# Shaping a minibinder for molybdopterin-guanine dinucleotide biosynthesis protein B

The starting design is an 81-residue minibinder with two helices and a strand between them. It has no reliably predicted position on its target, molybdopterin-guanine dinucleotide biosynthesis protein B from Halobacillus.

Target: MAHPPIFQVVGYKKSGKTSTLEKLIHYGDQLGDRVAVVKHHGHTTPLDEAHRLNDSARLHENGAFITSVTGADEVQMQMKSSLSLEKMVKWYSFLEPDLILVEGYKKATYPKAVIIKKNEDLELLDLDNIQVVLTWEDNILITRPVPVYSIHHWTENIEELYSIIKGDHHSE

Starting design: MSRRERREEEIRELEEEIAKLEEKAAEKAAEAGIDSDDSHSMRFRGRGSLESIERFLNMLVAFIEEIIEELEEKLEEKEKS

Folding the sequences together gives this model.
């Protein structure tokens, strides 16, 4: 493949995006997949996430331009930048991960799961390239011709969902 | 020196290099007048291995170097007649 599969999880605040991604990451890790994740932050202060770089964070001014933090089993980076999602995905692709997961970025057109918590969220079905819908309630009508799972039970089908996410290419 | 100790030393060296690159990027962004309302994060999960962390830090070096190049190009365009 020229690049790893890229898949978005989209939903409004408190819709379960982060929890869904965490379960996907955990499942991929159990399979031995290297999974990269891209997130947008609205309220995180960069200084808290740059503890290992405290002196450098002060030199980077309030709300440092780029900071990074190394943990026991992951590395996180936070950046104030006009850098596009496409560039971030390009750099992650350089490391040849098995999967790139993206939280949010509703304007991007990568394949995606959309989480529908309430009827007001149905406008998200107008987004491009929806492959899967997760719903909070069974009585929310989804008319798109895509698999629909309950957000409360979708992990019972995690193998099927993960295969969709990776774009399993049987014909290759 | 053990393989683990060698990787830990390489990781520390990469962290120092990254801190210097982060400072340089901030200086170039300030010079270019860049002020962004957006904040992004990237998270890479290794399988609890120093090798995976080292690979990510090497990527981060290259990533910040590219950002610095883009900022320098913006500064050069601003200074062109």
């Amino acid at each position: 493949m020229a690049h790893p599969p890229i898949f978005q999880v989209v939903g409004y605040k408190k819709s379960g995006k982060t929890s869904t991604l965490e379960k996907l990451i955990h499942y991929g890790d159990q399979l031995g997949d290297r999974v990269a994740v891209v997130k947008h932050h609205g309220h995180t202060t960069p200084l808290d996430e740059a503890h290992r770089l405290n002196d450098s964070a002060r030199l980077h001014e309030n709300g440092a331009f780029i900071t990074s933090v190394t943990g026991a089993d992951e590395v996180q980076m936070q950046m104030k930048s006009s850098l596009s999602l496409e560039k971030m995905v390009k750099w992650y692709s350089f490391l040849e991960p098995d999967l790139i997961l993206v939280e949010g970025y509703k304007k991007a057109t990568y394949p995606k799961a959309v989480i529908i918590k309430k009827n007001e969220d149905l406008e998200l079905l107008d987004l491009d390239n929806i492959q899967v819908v997760l719903t909070w309630e069974d009585n929310i009508l989804i008319t798109r011709p895509v698999p629909v799972y309950s957000i409360h039970h979708w992990t019972e089908n995690i193998e099927e969902l993960y295969s969709i996410i990776k774009g399993d290419h049987h014909s290759e | 020196m053990s393989r683990r100790e060698r990787r830990e030393e390489e990781i520390r060296e990469l962290e120092e290099e990254i801190a210097k690159l982060e400072e340089k990027a901030a200086e170039k962004a300030a010079e270019a007048g860049i002020d962004s309302d957006d904040s992004h994060s990237m998270r890479f999960r290794g399988r609890g291995s120093l090798e995976s962390i080292e690979r990510f830090l090497n990527m981060l070096v290259a990533f910040i170097e590219e950002i610095i190049e883009e900022l320098e190009e913006k500064l050069e365009e601003k200074e062109k007649s």

All structures and binding effects here are calculated, and it would take experiments to confirm them. Every mutation is in the binder, and each variant is built on and compared with the incumbent, the best design so far.

## 1. What do isoleucine in place of Met42 and tyrosine in place of Phe56 do?

Predicted binding stays about level, so the starting design remains the incumbent. The mutations, in the strand and second helix respectively, keep bulky side chains at both sites and leave the binder's placement uncertain.

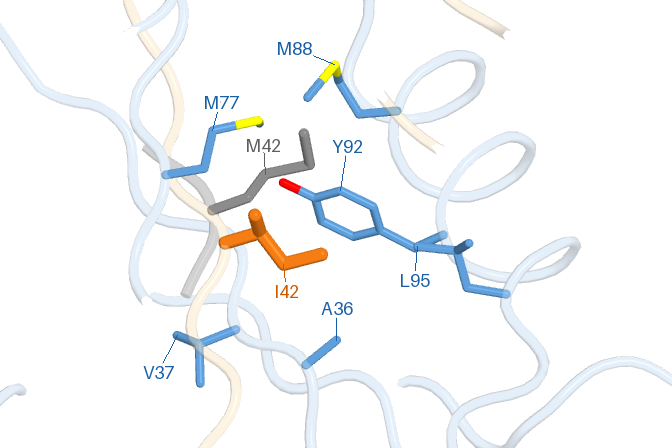
Isoleucine in place of Met42 near target Met77, Met88 and Tyr92, with the old side chain gray, the new one orange and target residues blue. Only one of the repeated predictions is pictured each time, with dashes for its possible hydrogen bonds; the text follows the consensus of the predictions, so the two can differ.

## 2. How do aspartate in place of Ala25 and asparagine in place of Ser41 fare?

The pair is expected to hurt and is dropped. It adds a charge to the first helix and an amide to the strand, but without a dependable model of the complex, neither can be singled out.

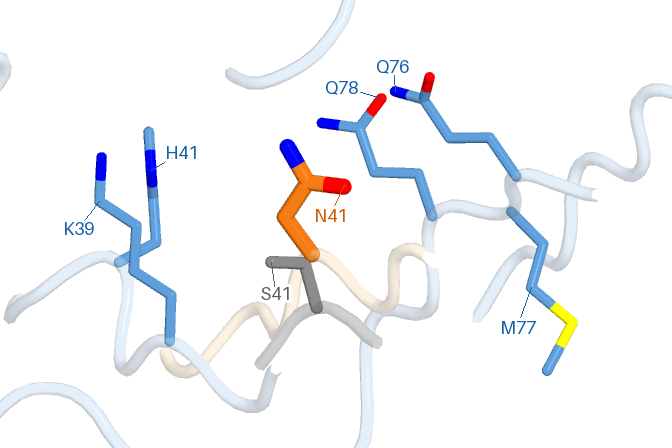
Asparagine in place of Ser41, with target Lys39, His41 and Gln78.

## 3. What comes of serine in place of Asp38?

Little change is predicted, and aspartate stays. The smaller, uncharged serine, in the loop before the strand, is modelled against target His40, but that contact brings no evident advantage.

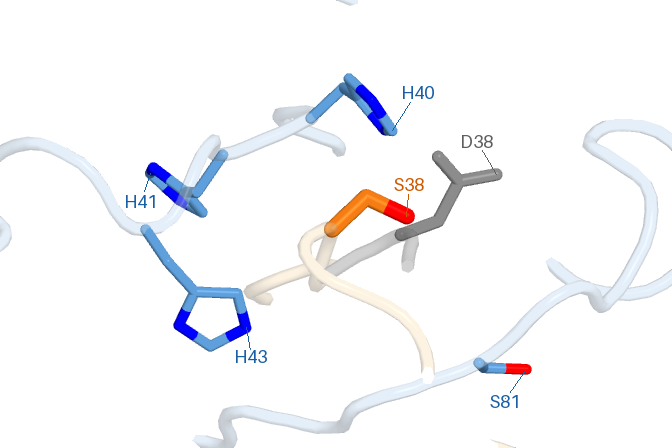
Serine in place of Asp38, with target His40, His41 and Ser81.

## 4. What about arginine in place of both Glu22 and Ile64?

This is a predicted loss, so neither is kept. One mutation reverses a charge in the first helix, and the other replaces a hydrophobic residue in the second. Placement remains uncertain, leaving no contacts to explain the result.

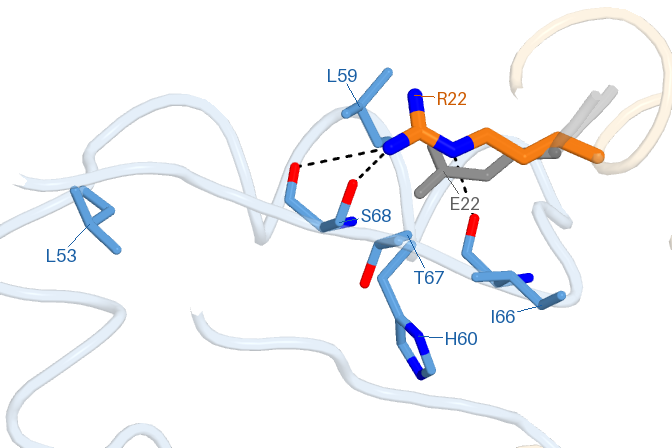
Arginine in place of Glu22, with target His60, Ile66 and Ser68.

## 5. How does valine in place of Phe56 fare?

Valine is predicted to boost binding, and this variant becomes the incumbent. The binder now takes a definite position, with Val56 in the second helix resting on target Val75. A compact hydrophobic group probably lets the helix settle where an aromatic ring does not.

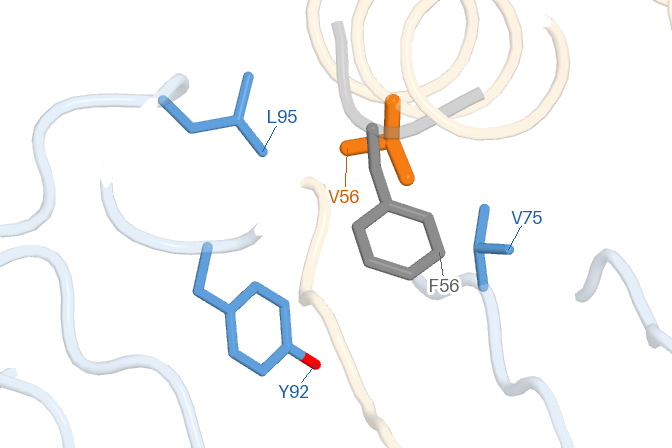
Valine in place of Phe56, with target Val75, Tyr92 and Leu95.

## 6. What does threonine in place of His40 do?

It brings a predicted gain and is carried forward. In the binder's strand, histidine touches target His40, Ser81 and Met88 and hydrogen-bonds to Tyr105. Threonine keeps the Met88 contact and a backbone bond to target Met79, adds hydrogen bonds to the backbone of Ser81 and Leu83, and packs against Leu83. Its hydroxyl and methyl groups seem well matched to this partly polar, partly greasy site.

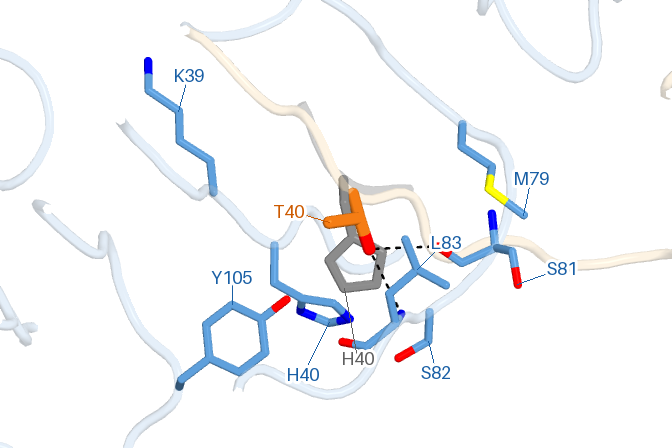
Threonine in place of His40, with target Met79, Ser81, Leu83 and Tyr105.

## 7. What comes of methionine in place of Ser52?

The mutation is expected to help and joins the incumbent. Serine, in the second helix, has no lasting contact, whereas methionine reaches target Arg34. Packing along that arginine's hydrocarbon stem may outweigh the lost hydrogen bond from binder Arg55 to the backbone of target Leu95.

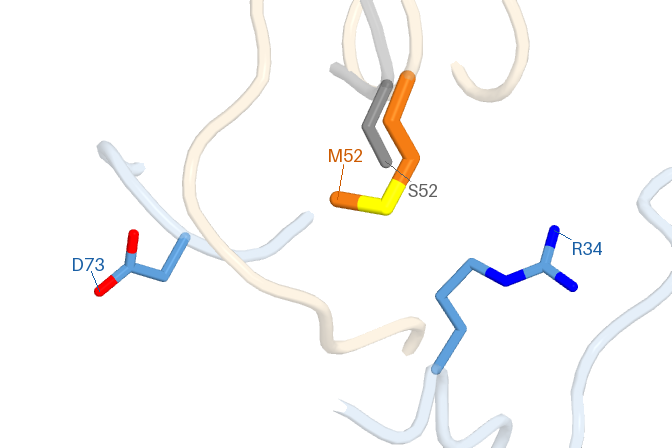
Methionine in place of Ser52, with target Arg34 and Asp73.

## 8. What about tryptophan in place of Val56?

A large loss is predicted, and valine stays. Tryptophan retains contacts with target Val75 and Leu95 and adds Tyr92, but binder Ile53 and Leu57 both come off Val75. The ring may prop the helix away, consistent with the earlier preference for valine over phenylalanine.

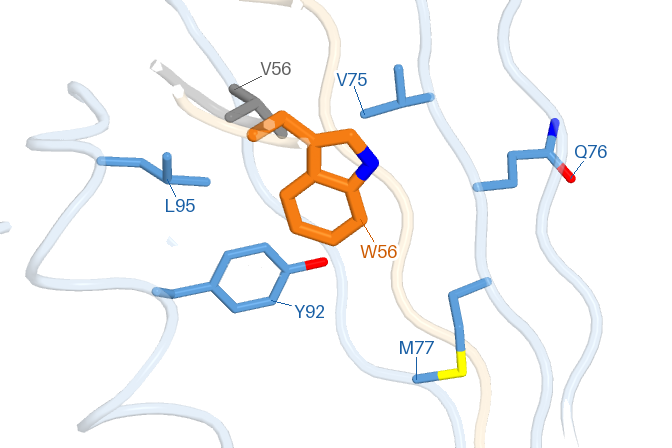
Tryptophan in place of Val56, with target Val75, Tyr92 and Leu95.

## 9. How does threonine in place of Ser41 fare?

Predicted binding hardly moves, so the incumbent stands. Both residues pair their backbone with target Lys39. Serine leans on target Gln78, while threonine hydrogen-bonds to Gln78 and His41. The loss of binder Ala25's contact with target Phe65 may offset those bonds.

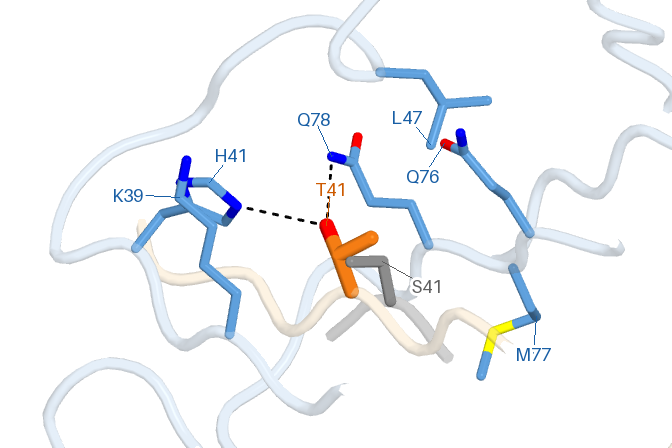
Threonine in place of Ser41, with target Lys39, His41 and Gln78.

## 10. What does isoleucine in place of Gly48 do?

It is predicted to diminish binding sharply and is discarded. Glycine, in the loop after the strand, makes a backbone hydrogen bond to target Asp73. Isoleucine trades this for packing against Asp73 and Glu74, while binder Ile53 and Leu57 lose target Val75. The loop may need glycine's flexibility, and acidic neighbours offer a greasy side chain little.

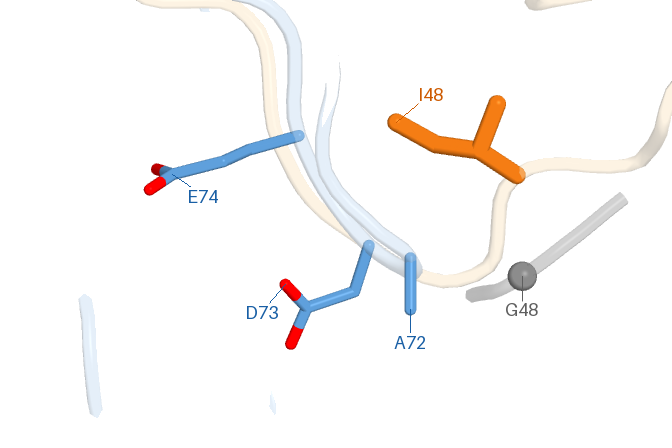
Isoleucine in place of Gly48, with target Ala72, Asp73 and Glu74.

## 11. What comes of methionine in place of Phe44?

The predicted effect is neutral, and phenylalanine stays. From the strand, both residues touch target Arg34, Ala36, Leu95 and Pro97 and pair their backbone with Val75, though methionine misses Tyr92. A sizeable hydrophobic group seems sufficient, with or without a ring.

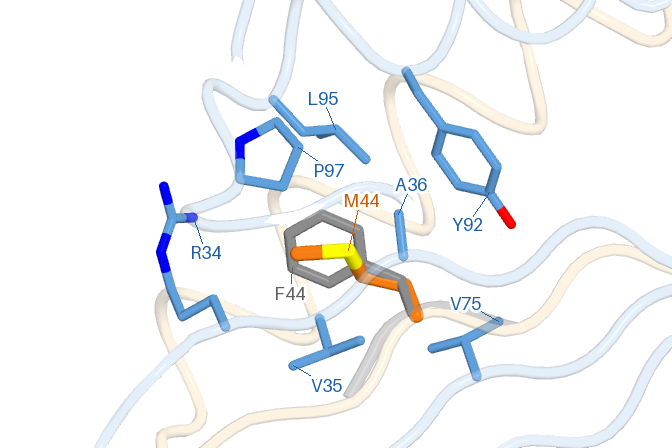
Methionine in place of Phe44, with target Arg34, Ala36, Tyr92, Leu95 and Pro97.

## 12. What about glutamine in place of Glu22?

No real difference is expected, so glutamate remains. Both first-helix residues touch target Ile66 and hydrogen-bond to Ser68. Glutamine gives up target Thr67 and the Ser68 backbone but engages His60, suggesting that hydrogen bonding here does not require a negative charge.

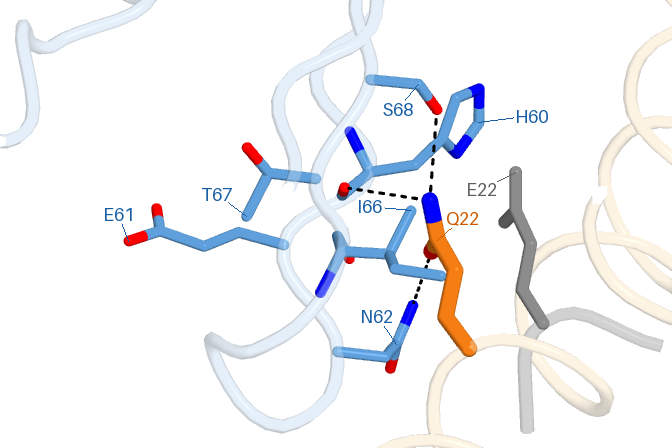
Glutamine in place of Glu22, with target His60, Ile66, Thr67 and Ser68.

## 13. How does serine in place of Arg43 fare?

Serine is expected to hurt and is set aside. Arginine extends from the strand to form salt bridges with target Glu22 and Glu74. Serine preserves the backbone bonds and hydrogen-bonds to Glu74, but loses both bridges and the packing on target Val37. This acidic patch probably favors a long, positive side chain.

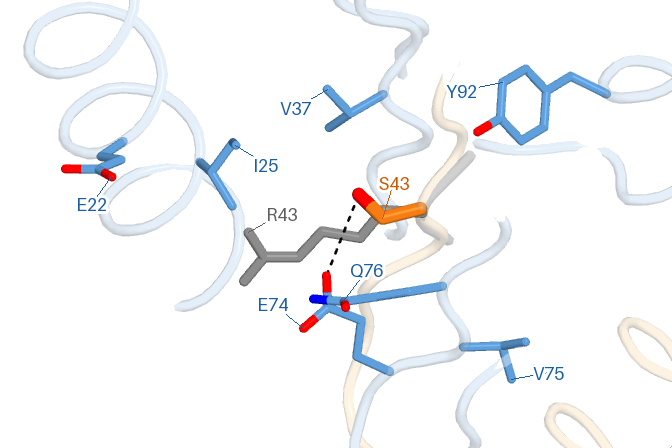
Serine in place of Arg43, with target Glu22, Val37 and Glu74.

## 14. What does lysine in place of Arg55 do?

The prediction is essentially unchanged, and arginine stays. In the second helix, it lies near the similarly charged target Arg34, while lysine only grazes target Leu95. Neither appears to contribute much in these models.

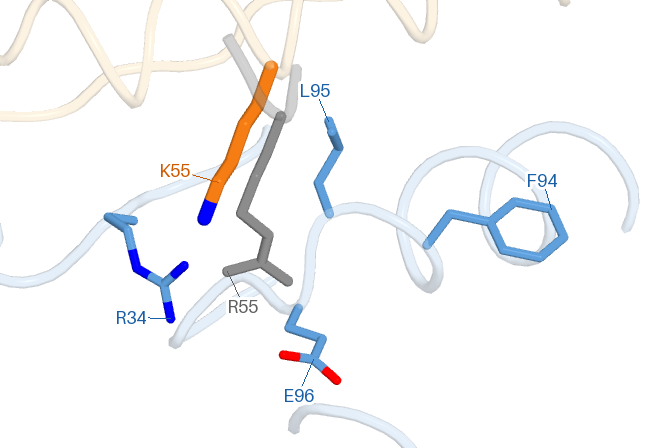
Lysine in place of Arg55, with target Arg34 and Leu95.

## 15. What comes of alanine in place of Phe63?

A predicted gain makes this variant the incumbent. Phenylalanine, in the second helix, touches target Met77, Leu83, Met88 and Trp91, and alanine keeps only Trp91. However, binder Met42 gains a contact with target Trp91, and binder Met59 gains one with Tyr92, so removing the ring may let its neighbours fit better. Binder Ile53 comes off target Glu74 and Val75, suggesting that those contacts are dispensable.

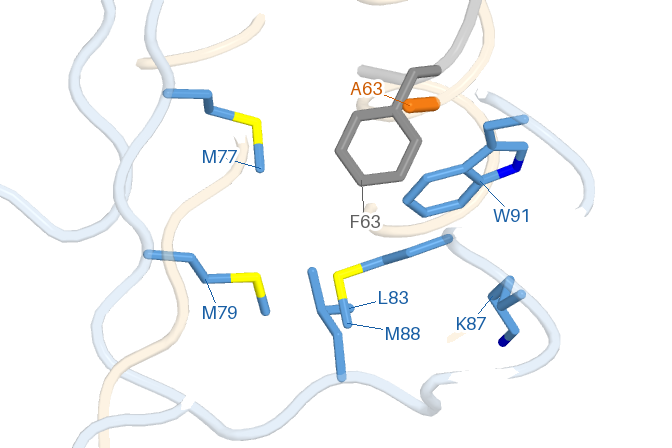
Alanine in place of Phe63, with target Met77, Leu83, Met88 and Trp91.

## 16. What about threonine in place of Ser41 with valine in place of Ala62?

Together they are predicted to boost binding, and both are kept. Serine already hydrogen-bonds to target His41, and threonine adds a bond to Gln78. Neither alanine nor valine at 62, in the second helix, holds a target contact. Binder Ile64 gains target Met77, while binder Leu57 loses Val75. Threonine alone looked neutral in an earlier incumbent and valine is untested alone, so the credit cannot be divided.

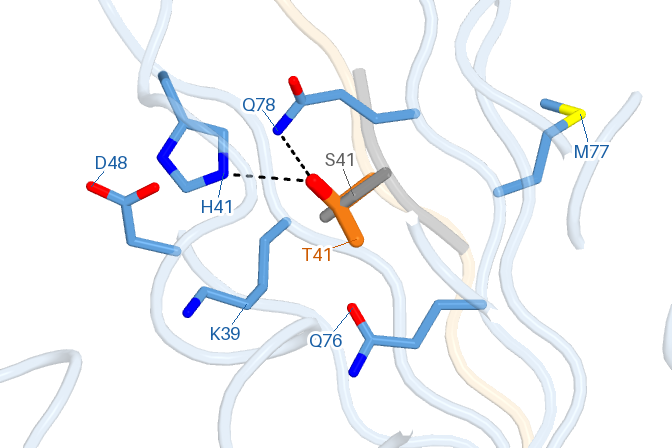
Threonine in place of Ser41, with target Lys39, His41 and Gln78.

## 17. How does tyrosine in place of Met59 fare?

Tyrosine is expected to hurt badly, and methionine stays. From the second helix, methionine lies against target Trp91, Tyr92 and Leu95. Tyrosine keeps Leu95 but exchanges the other two for Phe94, while binder Met52 loses target Arg34 and binder Ile64 loses Met77. The rigid ring probably cannot follow the surface as a flexible chain does.

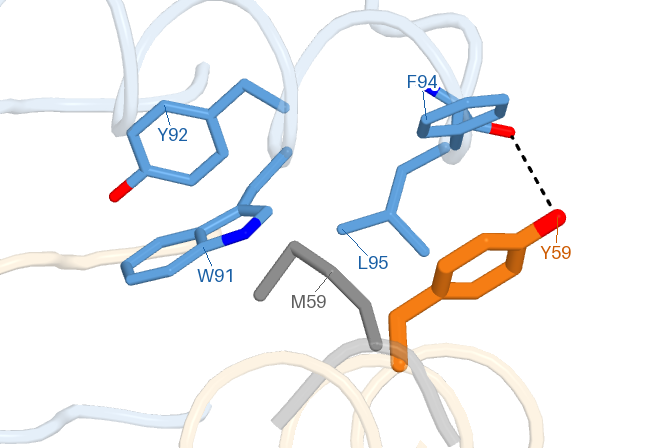
Tyrosine in place of Met59, with target Trp91, Tyr92, Phe94 and Leu95.

## Which design comes out best?

Variant 16 does, carrying Thr40, Thr41, Met52, Val56, Val62 and Ala63. It shows a large predicted gain over the start and has a confidently modelled interface.

Final design: MSRRERREEEIRELEEEIAKLEEKAAEKAAEAGIDSDDSTTMRFRGRGSLEMIERVLNMLVVAIEEIIEELEEKLEEKEKS

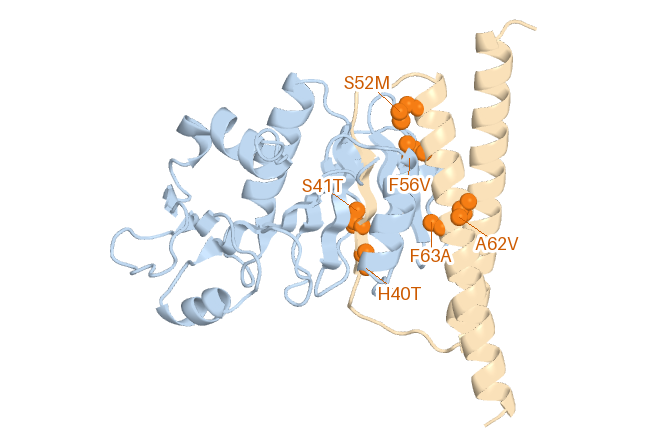
The whole final complex, with the target pale blue, the binder pale orange and side chains that differ from the start as orange spheres.

## What does this target want from a binder?

The predictions favor a strand that forms backbone bonds with two target stretches, Val35 to His41 and Asp73 to Ser81. Along the binder's strand, they favor threonine at 40, serine or threonine at 41, arginine at 43 for the target's glutamates, and phenylalanine or methionine at 44. In the final model, binder Met42 adds hydrophobic packing, and binder Arg45 bridges target Asp29 and Glu74.

On the second helix, the predictions favor compact valine at 56 and alanine at 63, with flexible methionines at 52 and 59. Together these meet target Arg34, Val75, Trp91, Tyr92 and Leu95. The first helix covers target Phe65 and Ile66, with either glutamate or glutamine at binder position 22 hydrogen-bonding to target Ser68.

The models argue against aromatic rings at binder positions 56, 59 and 63, isoleucine in place of Gly48, and serine in place of Arg43. On this surface, a side chain that leaves its neighbours room is often predicted to do better than one that touches more of the target itself.